The target is a plasmid stabilization protein from Flavobacteriaceae.

Target sequence: MSLEVSWTTLAKLTYYEEIDFIDLKWNLQEIEKFVLLVEDFVQRMSTGIVVGKTYPNHNIKSIVISEQTTVFYREYPHKNEISLLLFWNNQKDSATLKRILKRL

Starting nanobody, numbered sequentially along the chain: EVKLVESGGGLVQPGGSLRLSCAASGFEYRILQMAWYRQTPGKQRDLVADIRLRGGTNYGDSVKGRFTISRDNTKNTVYLQMNSLKPEDTAVYYCTAKYLDMDNPTTLFKSWGQGTQVTVSS

In silico complex, binder last:
């Protein structure tokens, strides 16, 4: 059982924003750890192991992958696909998150 | 794959200067770090200097104070200004990059250039 995991343009951009944040505050080694953490998360999603929280308004699920980062995604069970929508920094404004999710 | 092209190597007298350049091609990649390594025959490659995406630098002990790494943000090009050159600096100098590919965002890649010879001899 294998699910196809894809990334939207917004997911890639926000992932890179998280990498830029880590580079600014820490170092390359912490970037490498984050890249591996996300790789492991994507691998677990492709096997169907991941269990996220459901958001009522948008058929969107979320899962916290670290103290700093929450991933939002959408499932397409009829296609055996998952689409990553957003990498969110947990310290950012919750009103901004709600506006972003509404447009997805 | 990121392609790296070094230039600026050559023969120079002790006390002289050289400036190495390394141009990275591949606009669909996010380069996290570029670095210079050097290798003499029979030895492993040693870190000379590195520079991160946001400008942080690191230097090997033997070159600190004499060499300066810099980056032109507009050209994906890194430079190594080498001053006060010594015979011990004679080596092949390799440029390298660590980067992410937009099509494989969670895979960290590394590319090496072909190298440029620096020879410091009286």
């Amino acid at each position: 059982m294998s699910l196809e995991v894809s990334w939207t343009t917004l997911a890639k951009l926000t992932y890179y924003e998280e990498i830029d944040f880590i580079d600014l505050k820490w170092n390359l080694q912490e970037i490498e750890k984050f890249v591996l953490l996300v790789e492991d998360f994507v691998q677990r999603m492709s096997t169907g192991i991941v269990v996220g929280k459901t958001y009522p308004n948008h058929n969107i699920k979320s899962i916290v992958i670290s103290e700093q980062t929450t991933v939002f995604y959408r499932e397409y069970p009829h296609k055996n696909e998952i689409s990553l929508l957003l990498f969110w920094n947990n310290q950012k404004d919750s009103a901004t998150l709600k506006r972003i999710l509404k447009r997805l | 794959e990121v392609k790296l092209v070094e230039s600026g190597g050559g023969l120079v007298q002790p006390g002289g200067s050289l400036r190495l350049s390394c141009a990275a091609s591949g606009f669909e990649y996010r380069i996290l770090q570029m670095a210079w390594y050097r290798q003499t025959p029979g030895k492993q490659r040693d870190l000379v200097a590195d520079i991160r995406l946001r400008g942080g630098t690191n230097y090997g002990d033997s070159v600190k104070g004499r060499f300066t790494i810099s980056r032109d943000n507009t050209k994906n090009t890194v430079y190594l200004q080498m001053n006060s050159l010594k015979p011990e600096d004679t080596a092949v100098y390799y440029c390298t990059a660590k980067y992410l590919d937009m099509d494989n965002p969670t895979t960290l890649f590394k590319s090496w250039g072909q190298g440029t010879q620096v020879t410091v001899s009286s």

All structures and outcomes here are computed rather than measured, and real binding may differ.

Q: Is the L32F swap in the binder's CDR1 predicted to raise affinity, lower it or leave it alone?

A: Lower it, so the starting design remains the current lead. Leucine and phenylalanine both rest against the target's Leu28 and Ile31. The ring reaches no new partner and may be too bulky here, although binder Arg54 gains a salt bridge to target Asp20.

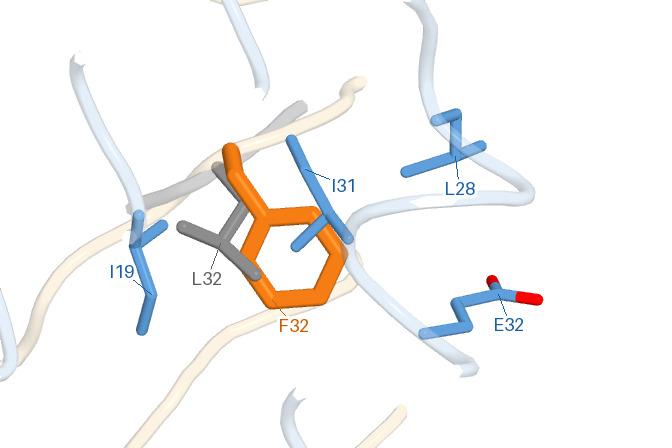
L32F near target Leu28 and Ile31, with the old side chain gray, the new one orange and target residues blue. Throughout, dashed lines are the polar contacts of just the one model drawn; the text follows the consensus of the predictions, so the two can differ.

Q: How does M102D, in CDR3, compare with the current lead in predicted affinity?

A: It outperforms the lead and replaces it. Methionine lies against target Tyr16 and makes a backbone hydrogen bond with target Lys12. Aspartate keeps that bond, adds a salt bridge to Lys12 and hydrogen-bonds to Tyr16, suggesting that this spot suits a polar partner.

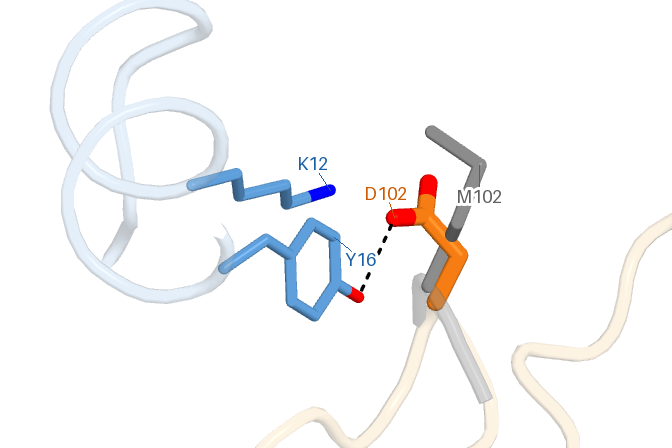
M102D beside target Lys12 and Tyr16.

Q: After D101L and L108I together in CDR3, how is the nanobody expected to bind?

A: Better, in the model, and both swaps carry forward. Position 101 only grazes target Tyr16 either way. Leu108 touches target Glu32, while Ile108 also reaches Val35, a plausible hydrophobic gain, though this round cannot separate the swaps. Binder Asp102 loses its salt bridge to Lys12.

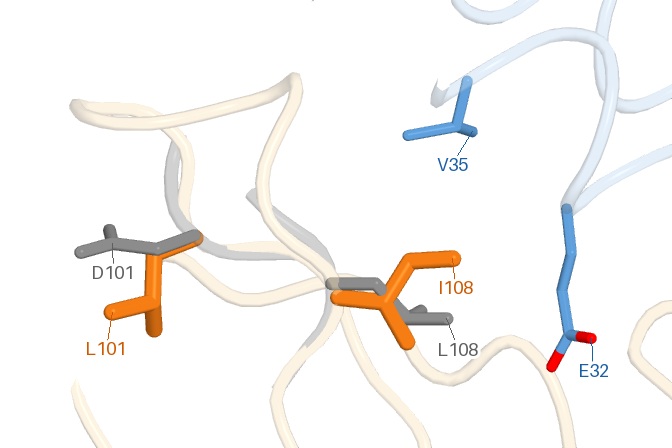
L108I and D101L, with target Glu32 and Val35.

Q: How does R30Y, in CDR1, alter recognition of the target?

A: Predicted recognition is about the same, and the lead stays. Both side chains offer a broad surface to target Tyr16. Elsewhere, binder Leu53 meets target Ile19, and binder Asp102 trades its Tyr16 hydrogen bond for the Lys12 salt bridge.

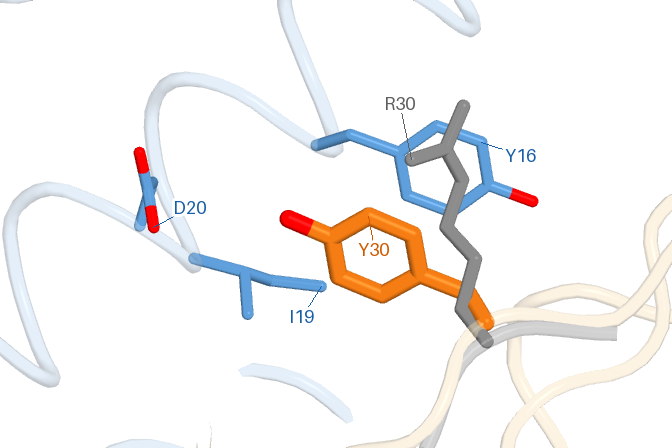
R30Y near target Tyr16, Ile19 and Asp20.

Q: Does K98F, in CDR3, count as affinity-enhancing, affinity-reducing or neutral?

A: Affinity-reducing, by prediction, so Lys98 stays. The lysine forms a salt bridge with target Glu32, whereas phenylalanine leans on target Leu28, as binder Leu32 now does too. The added nonpolar contact apparently cannot replace the charge pair.

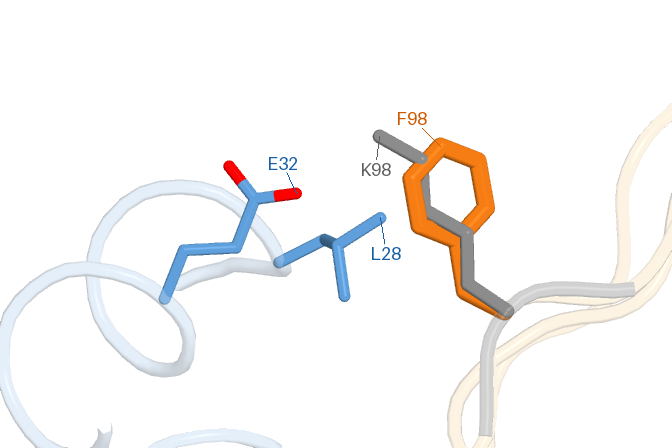
K98F with target Leu28 and Glu32.

Q: How does I108L, in CDR3, measure up to the current lead?

A: Its predicted affinity falls short, and Ile108 is kept. This reversal leaves Leu101 in place, so it isolates a benefit from isoleucine. Both isomers touch target Glu32 and Val35 in this comparison, so the contacts do not explain the preference.

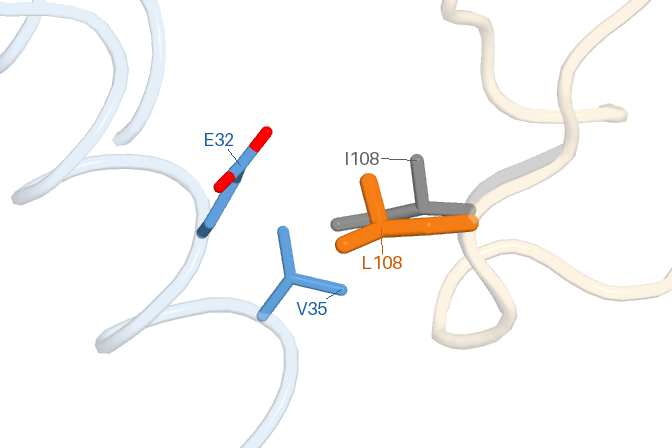
I108L beside target Glu32 and Val35.

Q: Following R30L in CDR1, how does binding compare?

A: It is modelled as comparable, and the lead is unchanged. Leucine takes over arginine's contact with target Tyr16, while binder Asp102 regains its salt bridge to target Lys12. A positive charge seems unnecessary for sitting against this aromatic ring.

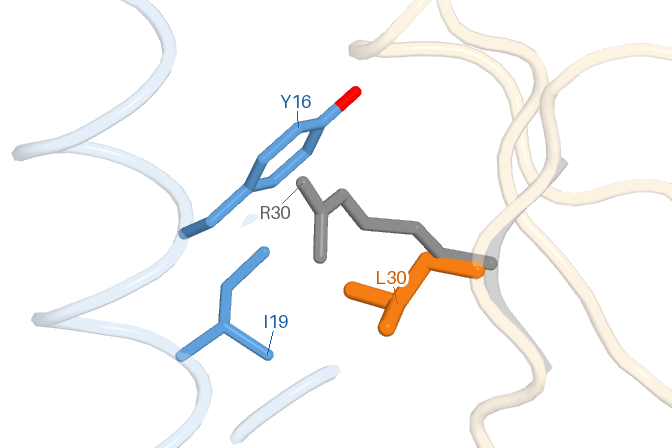
R30L near target Tyr16 and Ile19.

Q: What does R30D do to the way the binder recognises the target?

A: Predicted recognition worsens, so Arg30 stays. Arginine lies against target Tyr16, which the short aspartate hardly reaches, and that lost surface may be the cost. Binder Asp102 also exchanges its Tyr16 hydrogen bond for the Lys12 salt bridge, but it does so with R30Y at no overall penalty.

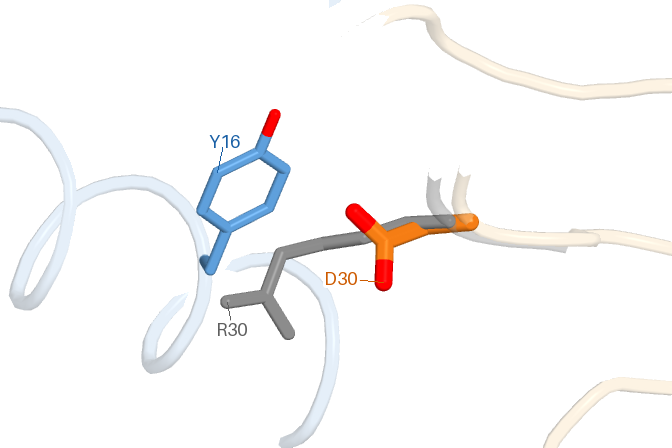
R30D beside target Tyr16.

Q: Is T106N, in CDR3, expected to strengthen binding, weaken it or make no difference?

A: Weaken it, and the swap is dropped. Threonine nestles among target Trp7, Val38 and Glu39. Asparagine loses Val38, perhaps because it lacks threonine's methyl group. A new contact between binder Leu100 and target Tyr16 does not make up the difference.

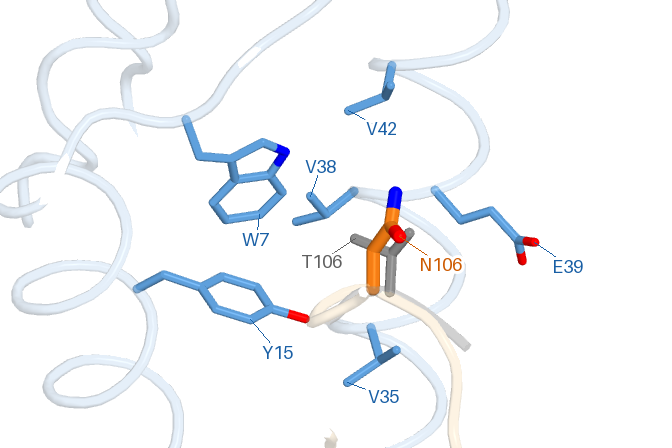
T106N among target Trp7, Val38, Glu39 and their neighbours.

Q: Where does L53R, in CDR2, stand against the current lead?

A: It comes out ahead in predicted affinity and becomes the lead. Leucine sits against target Asp20 and Asp23, while arginine only brushes them, so direct contacts do not explain the gain. A positive charge may simply suit this acidic patch better than a hydrophobic group does.

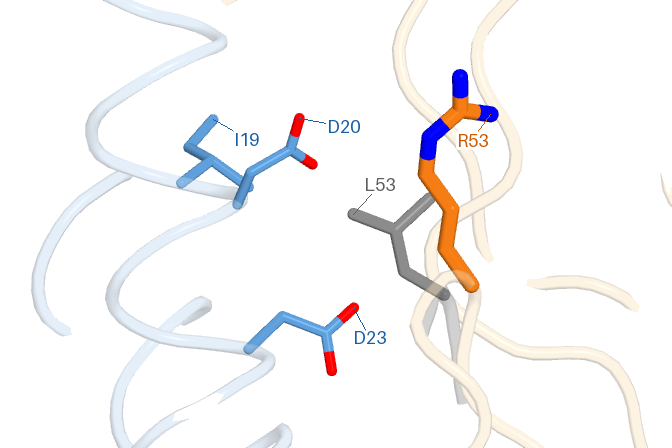
L53R near target Ile19, Asp20 and Asp23.

Q: With R54S in CDR2, how well does the nanobody bind?

A: About as well as the lead, the model suggests, so Arg54 remains. Serine preserves the backbone hydrogen bond with target Asp23 and the contacts with Asp23 and Leu24. It gives up Asp20 but adds a hydrogen bond to Asp23, and binder Asp102 regains its salt bridge to target Lys12. These changes may balance out.

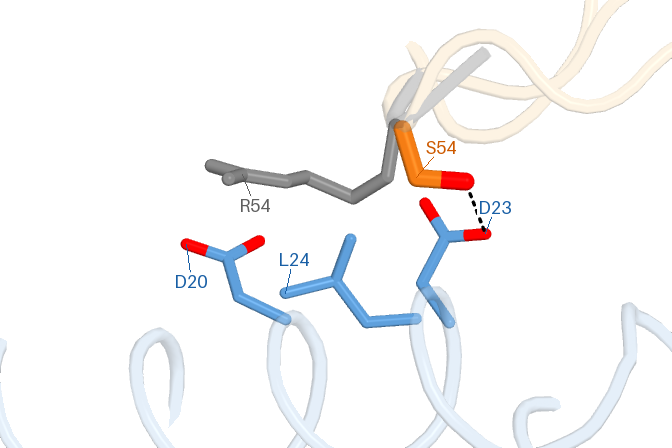
R54S with target Asp20, Asp23 and Leu24.

Q: How does Q33L, in CDR1, affect recognition?

A: Computed recognition is essentially unchanged, and Gln33 stays. Both residues touch target Leu28, and making that contact more hydrophobic brings no evident reward.

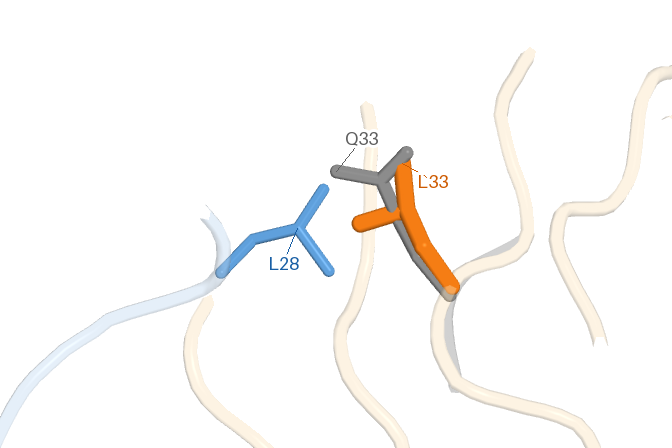
Q33L beside target Leu28.

Q: Taken together, do R30Y in CDR1 and D103S in CDR3 enhance affinity, reduce it or act neutrally?

A: The pair is predicted to be neutral, and neither is kept. In the current lead, Arg30 touches target Tyr16 and forms a salt bridge with Asp20. Tyrosine contacts Tyr16 and Ile19 and hydrogen-bonds to Asp20 and the Tyr16 backbone, possibly an even trade. Position 103 has no lasting target contact in either form, while binder Leu100 picks up target Val35.

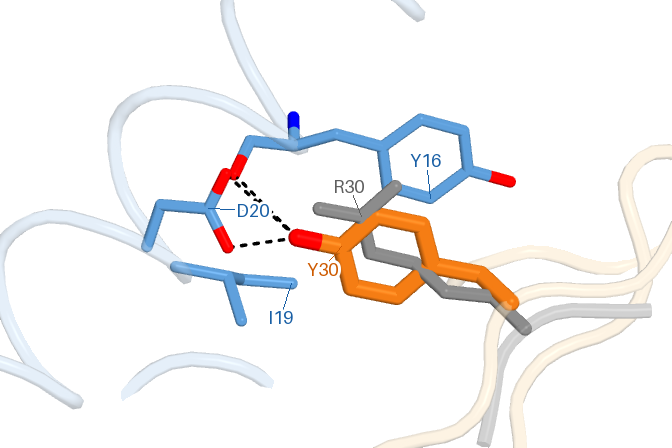
R30Y with target Tyr16, Ile19 and Asp20.

Q: How does R30G compare with the current lead in affinity?

A: It is predicted to fall short and is set aside. With no side chain, glycine loses the salt bridge to target Asp20 and nearly all contact with Tyr16. As with aspartate, the position seems to miss a sizeable side chain. Binder Leu100 gains target Tyr16 and Val35, but binder Arg52 no longer presses against Asp23, and Asp102 loses its hydrogen bond to Tyr16.

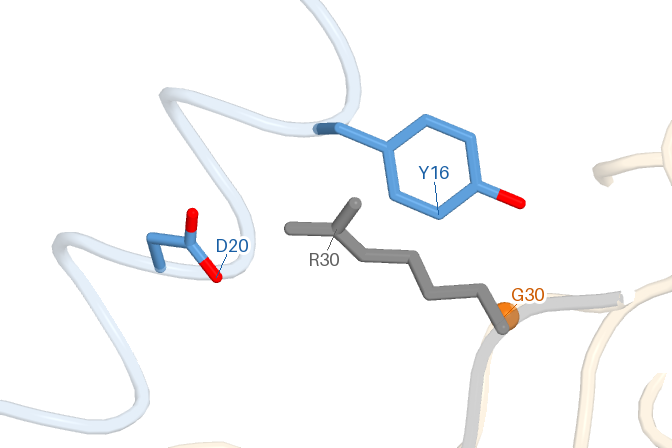
R30G near target Tyr16 and Asp20.

Q: After R52S in CDR2, how does the binder fare?

A: It is expected to bind worse, so Arg52 stays. Arginine forms a salt bridge with target Asp23, hydrogen-bonds to the backbones of Asp23 and Trp26, and stretches along Asn27 and Leu28. Serine manages only a hydrogen bond to Asp23, and binder Arg54 loses target Leu24. Losing this network probably explains the decline.

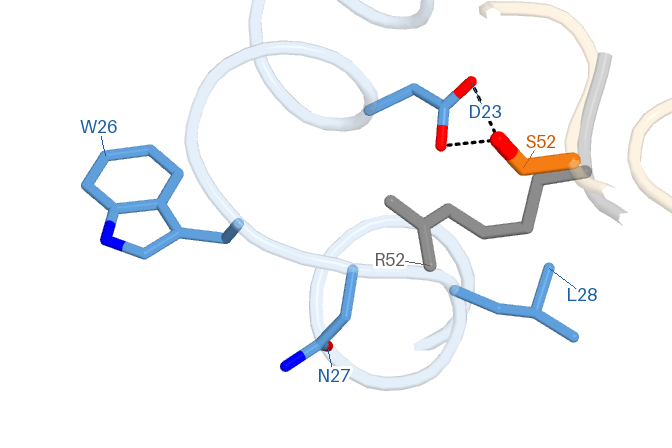
R52S with target Asp23, Trp26, Asn27 and Leu28.

Q: How does T106R, in CDR3, change recognition of the target?

A: Predicted recognition becomes far worse, and the lead stands. Arginine keeps target Trp7 and Glu39, adds a salt bridge to Glu39 and reaches Val42, while binder Pro105 gains target Tyr16. Like asparagine, however, it loses Val38. The site probably needs threonine's compact fit, though the contacts alone do not explain so large a drop.

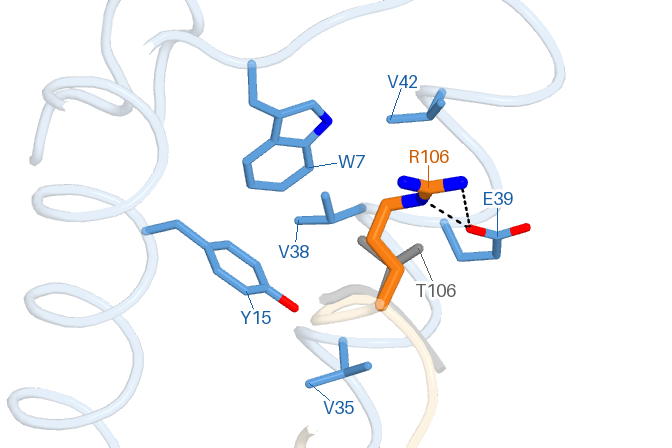
T106R among target Trp7, Val38, Glu39 and Val42.

Q: Which design is best overall?

A: The one carrying L53R, D101L, M102D and L108I. It is predicted to bind far better than the starting nanobody, with a confidently modelled interface.

Final sequence: EVKLVESGGGLVQPGGSLRLSCAASGFEYRILQMAWYRQTPGKQRDLVADIRRRGGTNYGDSVKGRFTISRDNTKNTVYLQMNSLKPEDTAVYYCTAKYLLDDNPTTIFKSWGQGTQVTVSS

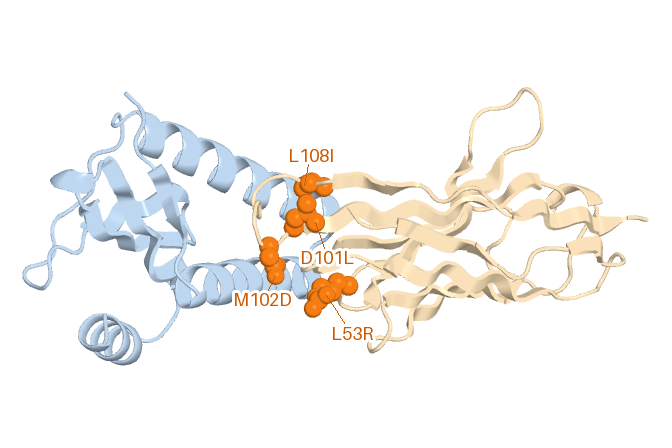
The final complex, with the target pale blue, the binder pale orange and side chains that differ from the start as orange spheres.

Q: What does this target want from a binder?

A: The predictions favor positive charges facing the acidic residues of its largely helical site: binder Arg52 at target Asp23, Lys98 at Glu32, and Arg53 near Asp20 and Asp23. In CDR3, they favor aspartate at 102 beside target Lys12 and Tyr16, compact threonine at 106 against Trp7 and Val38, and isoleucine at 108 against Glu32 and Val35. Binder Pro105 also contacts target Trp7 and Tyr15, but is never varied.

Binder position 30 appears to need enough side chain to cover target Tyr16, with arginine, tyrosine and leucine all serving. Position 33 tolerates leucine, and 54 tolerates serine. The predictions argue against phenylalanine at 32 or 98, glycine or aspartate at 30, serine at 52, and asparagine or especially arginine at 106, even though that arginine offers a new salt bridge.